Q: What is the starting design, and how does it sit on its target, an ASCH domain-containing protein?

Target: MKALTVQQPWAWAIFHGKRVENRTQLWSYRGPLAIHAGARWSDRGEDSFLVRSAFREHNRWWDGRTTLPRDPFEMGAIIGVVDLVDVHPDGKRCCPPWGESGYVEHGGRERRRITHLVLENPRALAEPIPCKGALGLWNVPTDIVETINAAVIP

Starting nanobody: EVQLVESGGGLVQPGRSLTLSCAASGFTFPIRIMGWYRQAPGKQRELVAAIAKRTTNYADSVKGRFTISRDNAKNSIYLQMNSLRPEDTALYYCAAGTGLLNPRLDYWGQGTQVTVSS

Backbone model:
Amino acid sequence: MKALTVQQPWAWAIFHGKRVENRTQLWSYRGPLAIHAGARWSDRGEDSFLVRSAFREHNRWWDGRTTLPRDPFEMGAIIGVVDLVDVHPDGKRCCPPWGESGYVEHGGRERRRITHLVLENPRALAEPIPCKGALGLWNVPTDIVETINAAVIP
Amino acid sequence: EVQLVESGGGLVQPGRSLTLSCAASGFTFPIRIMGWYRQAPGKQRELVAAIAKRTTNYADSVKGRFTISRDNAKNSIYLQMNSLRPEDTALYYCAAGTGLLNPRLDYWGQGTQVTVSS
């Protein structure tokens, strides 16, 4: 099973309507994808209207008038599984509203086209599985795969 | 058996203070959100205050007067209610949520009555 490390609150959003993850790689892998919430927080995600709207809908205890509270979000752990069903470059805003458009700059010289990872069938874990993440697509350790399969896939 | 047990309600005069307590027991999953809701006769149940691990949220009508706190070791929350007003009269409910990604408030206590009257 492959995993992808995603910063919070974007990792949470994947289980609450975020069907597209934005990257710059064109990976060939398709199938089950463990979503690992990274150790770092995304300030851009915190300010996202889409994320804030989804959070308010599912967290009626929050009135939406403050900054997004961070402490409800699990960090440094696998939080669920999705199916990665397609990977394609952005084609003139092809995947609204979660698919972003354009290019990402690295070091001010190189630009990489945004790629869309199309995600389906989100399956949340009942309990987080703490583990370290890695860059890109990485292999979930075998003992953790067994724990995931026992918790989300009957 | 999962239970939320409220205590500390009563009759108090306007301007006085009261502390509500809620003890949670029987949960097999971590409690991620706890909160206080209230319902006056003929009105809809409304949020008073909520707390995740430390982050709090308050209804505008109680901000500055009420303080929610949480003792994670005891699975308990408290509501310190200062400068009580007649409009604070209601049945106060403790609520809790356990979901990892969506801690819906699925667990509710029976409520404790607070009456603010001369």

A: Numbering runs sequentially along each chain, not by an antibody scheme. The nanobody's Ile33, Leu47, Ala50 and Asn57 gather around target Trp61, and CDR2 hydrogen-bonds to target Asp71. In CDR3, Leu100 lies along target Leu125 to Pro128, while Leu101 meets a hydrophobic patch of target Trp12, Phe15, Ile79 and Ala124. Structures and binding changes alike come from a model's assessment of each variant, not from measurement. Each trial makes replacements in the best nanobody so far, the template.

Q: What comes of proline 30 to arginine with threonine 55 to serine?

A: The variant is predicted to bind worse and has no reliable pose. In the template, CDR1's Pro30 touches target Glu127, while CDR2's Thr55 meets target Pro69 and hydrogen-bonds to Asp71. Losing proline's rigidity or threonine's methyl group may loosen these loops.

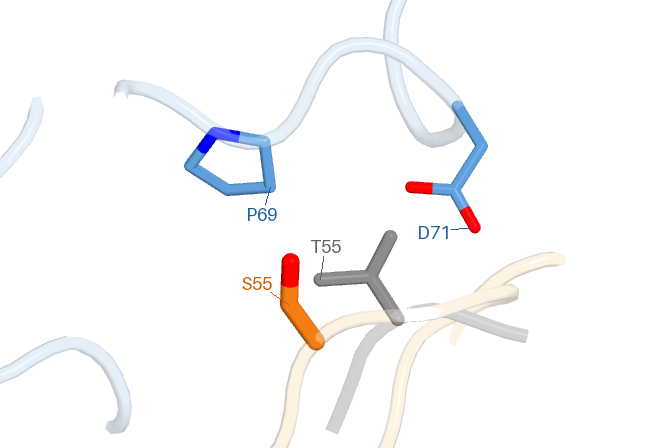
Threonine 55 to serine near target Pro69 and Asp71, with the old side chain gray, the new orange and target residues blue. Each close-up shows one of several predicted models, with close polar atoms joined by dashes; the discussion ignores those that don't recur across predictions.

Q: And tyrosine 58 to methionine, leucine 101 to proline and asparagine 102 to serine?

A: Computed binding goes down, and the placement becomes uncertain. Tyr58 only grazes the target, and Asn102 touches target His58. Leu101 fills the hydrophobic patch and bonds through its backbone to target Trp12 and His16, an arrangement proline could distort.

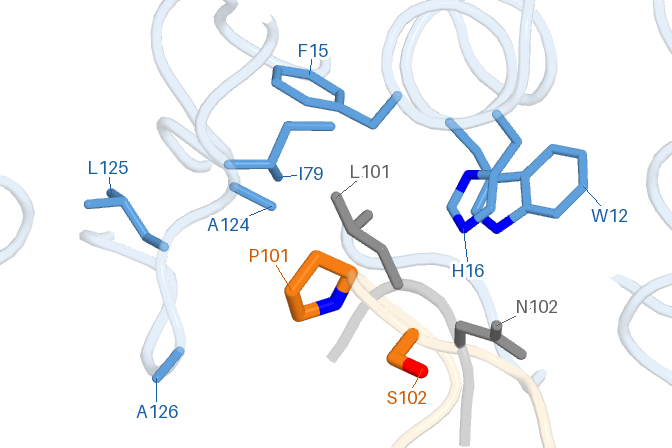
Leucine 101 to proline and asparagine 102 to serine, with target Trp12, Phe15 and His16.

Q: What about arginine 32 to phenylalanine, tyrosine 58 to lysine and leucine 101 to lysine?

A: These are predicted to be harmful, leaving no dependable pose. Phenylalanine cannot keep Arg32's salt bridge to target Glu74, and lysine 101 would bring charge into the hydrophobic patch.

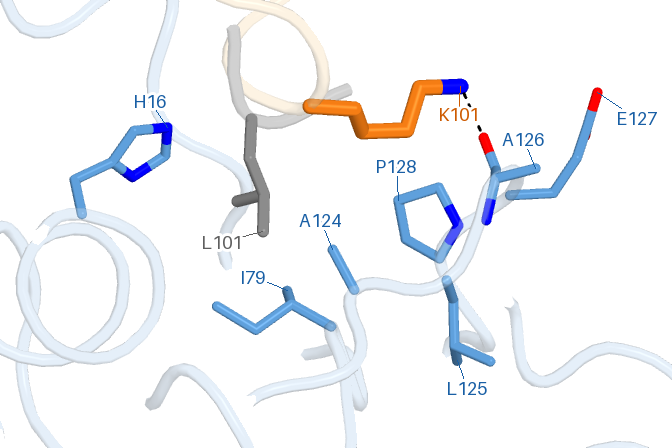
Leucine 101 to lysine near target His16, Ile79 and Ala124.

Q: How does proline 30 to histidine fare with threonine 55 to tyrosine?

A: The pair is predicted to bind worse. The new contacts are unclear, but tyrosine may be too long to reproduce Thr55's hydrogen bond to target Asp71.

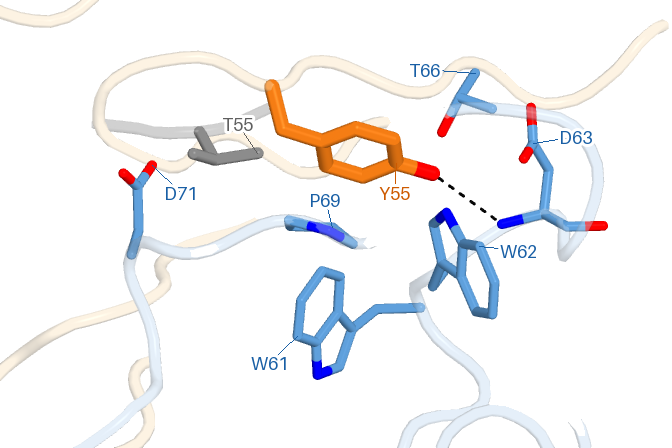
Threonine 55 to tyrosine among target Trp61, Pro69 and Asp71.

Q: And threonine 55 to alanine with leucine 100 to alanine?

A: Computed binding falls, with no settled pose. Alanine removes the hydroxyl facing target Asp71 and most of the side chain lying along target Leu125 to Pro128. Either loss could matter.

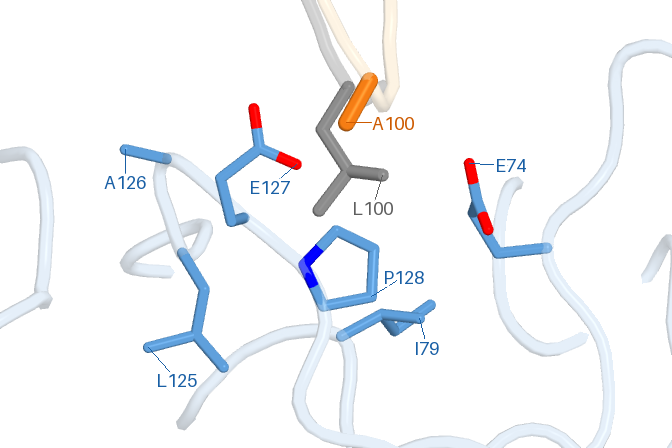
Leucine 100 to alanine beside target Glu74 and Leu125 to Pro128.

Q: What of isoleucine 33 to leucine with asparagine 57 to isoleucine?

A: This is predicted to be harmful, so the starting design remains the template. Both original residues touch target Trp61, and Asn57 hydrogen-bonds to its backbone. Isoleucine's side chain cannot make that bond, though the variant's pose is too uncertain to confirm the cause.

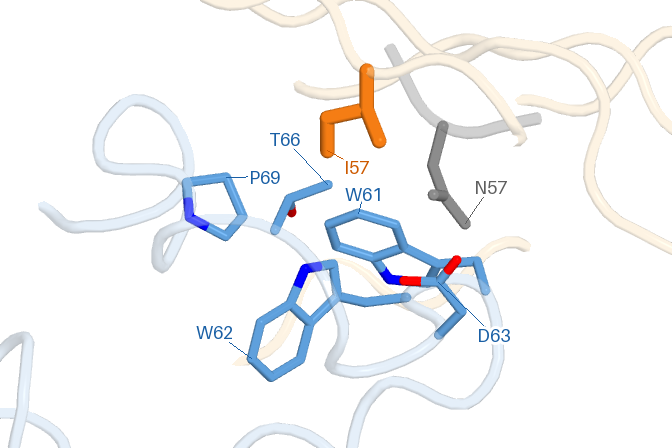
Asparagine 57 to isoleucine near target Trp61, Trp62 and Asp63.

Q: What happens with phenylalanine 29 to tyrosine, alanine 52 to valine and proline 103 to histidine?

A: The variant is predicted to bind far better and becomes the template. Where CDR3's Pro103 merely brushed target Asn59, histidine hydrogen-bonds to it, makes a backbone-to-backbone bond with target His58 and touches Pro72. Val52, larger than alanine, reaches target Trp61 and Pro72, while Tyr29 adds target Ala126 to its Glu127 contact. Thr55 trades its hydrogen bonds to target Asp71 for contact with Trp61. The new bonds and hydrophobic packing plausibly both help, but no replacement is tested alone.

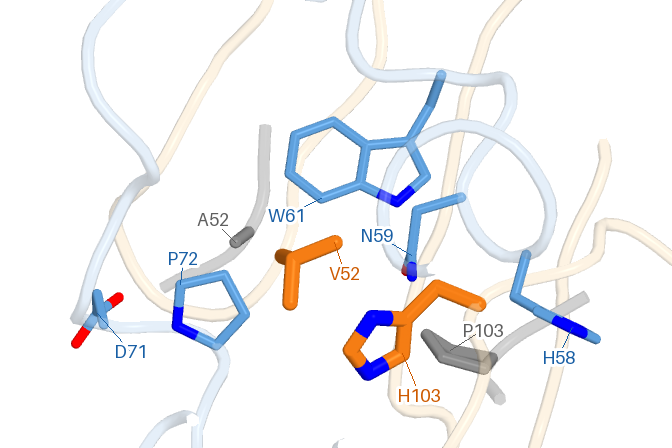
Proline 103 to histidine and alanine 52 to valine, with target His58, Asn59, Trp61 and Pro72.

Q: How about isoleucine 33 to valine with histidine 103 to leucine?

A: Computed binding drops sharply. Val33 still touches target Trp61. Leu103 keeps contact with target Pro72 but loses the bonds to His58 and Asn59, which seems the likelier cause.

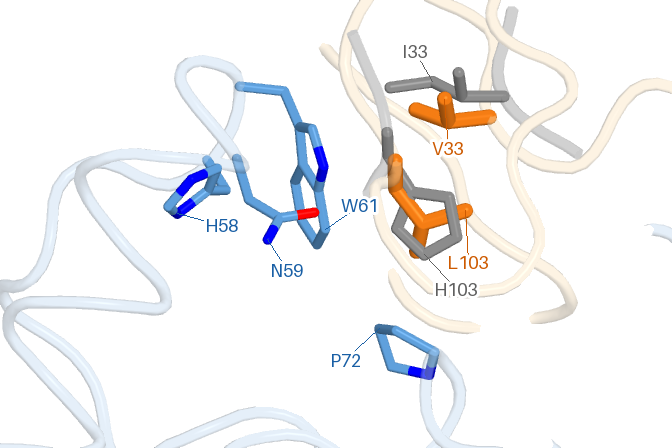
Histidine 103 to leucine and isoleucine 33 to valine, with target Asn59, Trp61 and Pro72.

Q: And proline 30 to arginine, threonine 55 to serine and histidine 103 to phenylalanine?

A: Together they are predicted to be very harmful. Phe103 rests against target Asn59 and Pro72 without histidine's hydrogen bonds. Arg30 scarcely reaches target Glu127, and Ser55 loses threonine's close packing, so the damage may be shared.

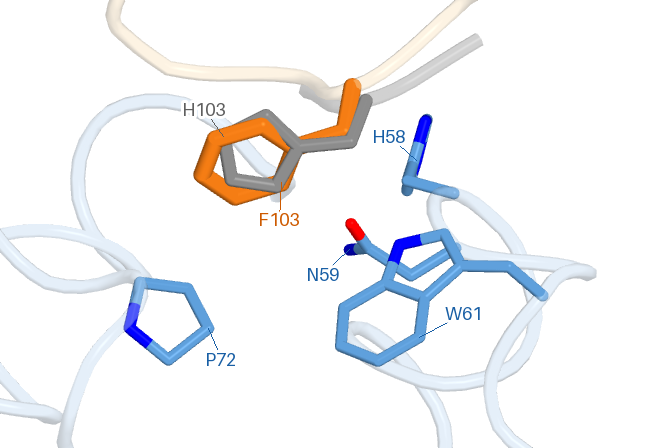
Histidine 103 to phenylalanine near target His58, Asn59 and Pro72.

Q: What does valine 52 to phenylalanine do with arginine 104 to asparagine?

A: The pair is predicted to be harmless but no real gain, so the template stays. Phe52 keeps target Trp61 and Pro72 and adds Asp71, while position 104 remains peripheral. Thr55 regains its bonds to target Asp71 as Arg32 loses its salt bridge and Lys53 a hydrogen bond, so the changes may cancel.

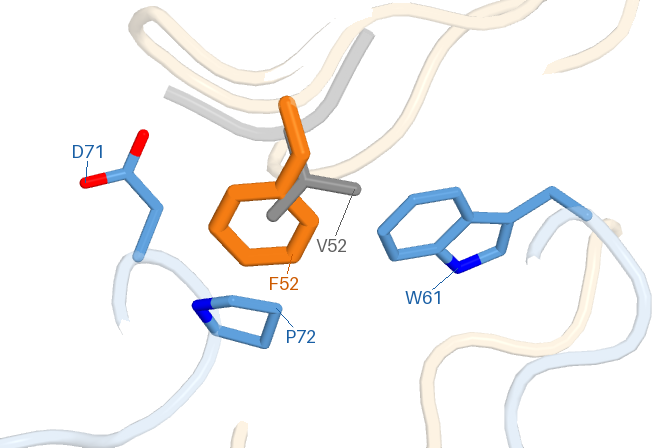
Valine 52 to phenylalanine among target Trp61, Asp71 and Pro72.

Q: What about arginine 32 to tryptophan, valine 52 to methionine and histidine 103 to glutamine?

A: This variant is predicted to bind much worse and cannot be placed reliably. Tryptophan forfeits the salt bridge to target Glu74, and flexible methionine may fit less snugly by Trp61. Glutamine can hydrogen-bond, but perhaps not with histidine's geometry.

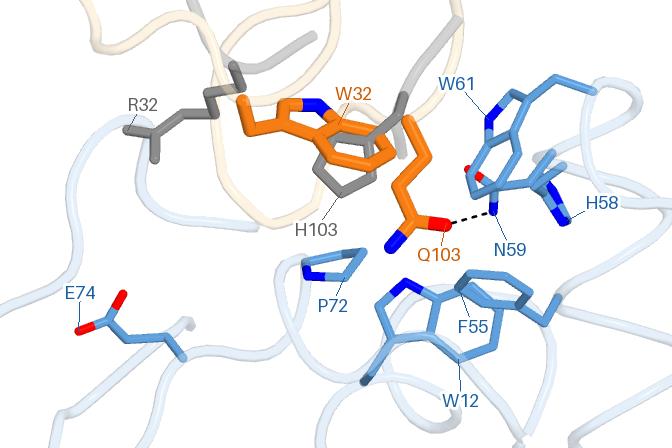
Histidine 103 to glutamine and arginine 32 to tryptophan, with target Asn59, Pro72 and Glu74.

Q: And lysine 53 to glutamate with leucine 100 to methionine?

A: Computed binding goes down steeply, with no clear pose. In the template, Lys53 touches target Asp71 and forms a salt bridge with Glu74, so glutamate would probably be repelled. Methionine may also disturb leucine's fit.

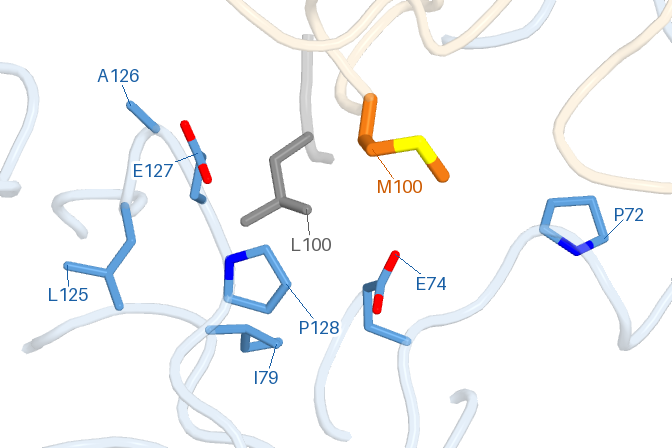
Leucine 100 to methionine, laid onto the template's pose, near target Glu74, Ile79 and Pro128.

Q: How does valine 52 to tyrosine fare with leucine 101 to tryptophan?

A: It is predicted to bind far worse, and its contacts are uncertain. Since position 52 accommodated phenylalanine, the stronger suspect is tryptophan crowding the patch around target Trp12 and Phe15.

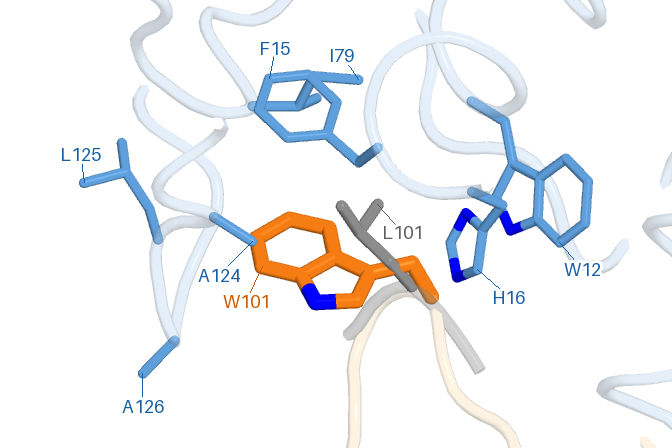
Leucine 101 to tryptophan beside target Trp12, Phe15 and Ile79.

Q: What of arginine 32 to tyrosine with histidine 103 to phenylalanine?

A: A large loss of binding is predicted. Tyr32 only skims target Glu74, arginine's salt-bridge partner. Phe103 touches target Phe55, Asn59 and Pro72 without hydrogen bonds, suggesting that a ring alone cannot stand in for histidine.

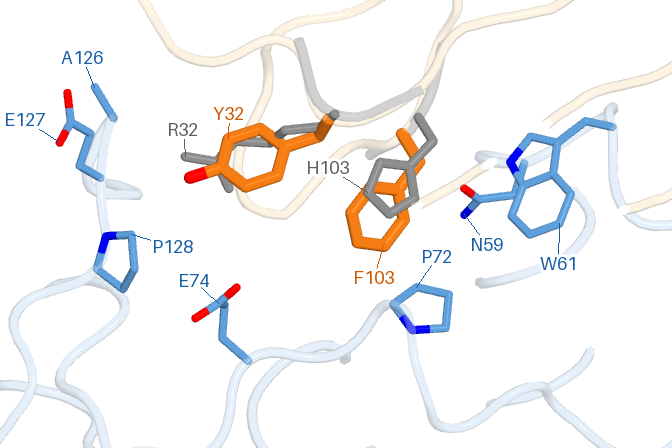
Histidine 103 to phenylalanine and arginine 32 to tyrosine, with target Asn59, Pro72 and Glu74.

Q: And arginine 32 to valine, alanine 50 to isoleucine and leucine 101 to valine?

A: These are predicted to be very harmful, with no trustworthy pose. Besides the lost salt bridge, isoleucine may crowd target Trp61, and valine 101 may be too short to fill the hydrophobic patch.

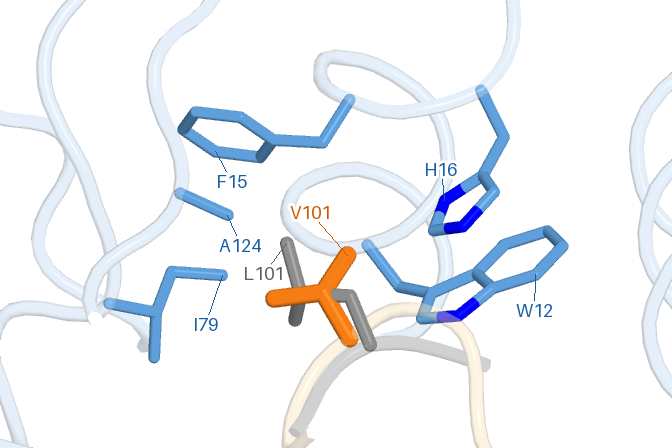
Leucine 101 to valine near target Trp12, Phe15 and Ile79.

Q: What comes of arginine 32 to serine with asparagine 102 to aspartate?

A: Computed binding goes up, and this becomes the template. Asn102 had only glancing contacts, whereas Asp102 hydrogen-bonds to target His16 and lies against His58. A carboxylate plausibly suits these histidines. Ser32 makes no lasting contact, so arginine's salt bridge appears dispensable here. Elsewhere, Thr55 and Asn57 gain contact with target Trp62, while Asp60 loses a salt bridge to target Arg65 and Leu101 its backbone bond to target His16.

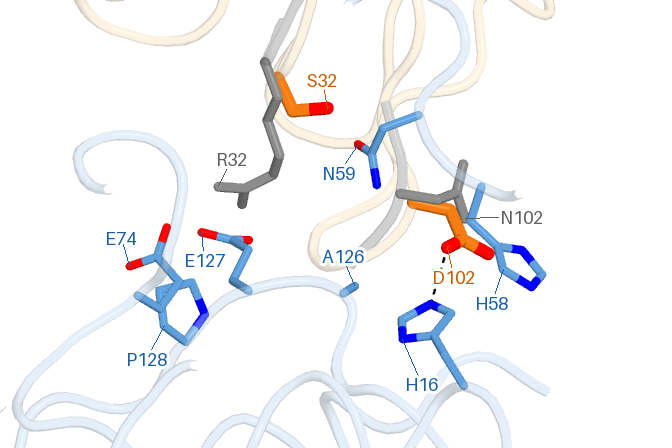
Asparagine 102 to aspartate and arginine 32 to serine, with target His16, His58 and Glu74.

Q: How about valine 52 to leucine, threonine 55 to alanine and leucine 100 to isoleucine?

A: The variant is predicted to bind much worse, and its placement is unresolved. Alanine removes the hydroxyl that, in this template, bonds to target Asp71. Altered branching at 52 and 100 may also spoil packing against target Trp61 and Ile79, respectively.

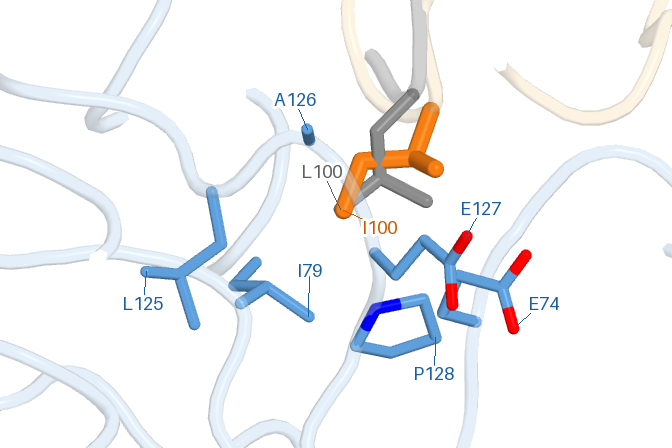
Leucine 100 to isoleucine beside target Ile79, Leu125 and Pro128.

Q: Which design is best overall?

A: The one carrying Tyr29, Ser32, Val52, Asp102 and His103, which is predicted to bind far better than the start: EVQLVESGGGLVQPGRSLTLSCAASGFTYPISIMGWYRQAPGKQRELVAAIVKRTTNYADSVKGRFTISRDNAKNSIYLQMNSLRPEDTALYYCAAGTGLLDHRLDYWGQGTQVTVSS

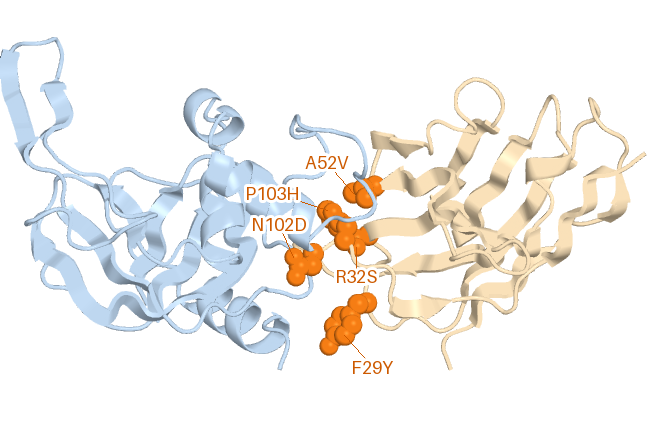
The whole final complex, with the target pale blue, the nanobody pale orange and side chains that differ from the start as orange spheres.

Q: What does this target want from a binder?

A: The predictions favor a CDR3 that combines hydrophobic fit with hydrogen bonding: leucines at 100 and 101, aspartate at 102 facing target His16, and histidine at 103 facing target Asn59. Around target Trp61 they favor Ile33, Leu47, a small Ala50, a hydrogen-bonding Asn57 and valine at 52, where phenylalanine is also tolerated. Lys53, Arg54 and Thr55 complement the target's acidic Asp71 and Glu74.

Because the replacements come in groups, individual blame is an inference. Still, the predictions argue against negative charge at 53, giving up threonine at 55, reshaping either CDR3 leucine, and nonpolar side chains at 103.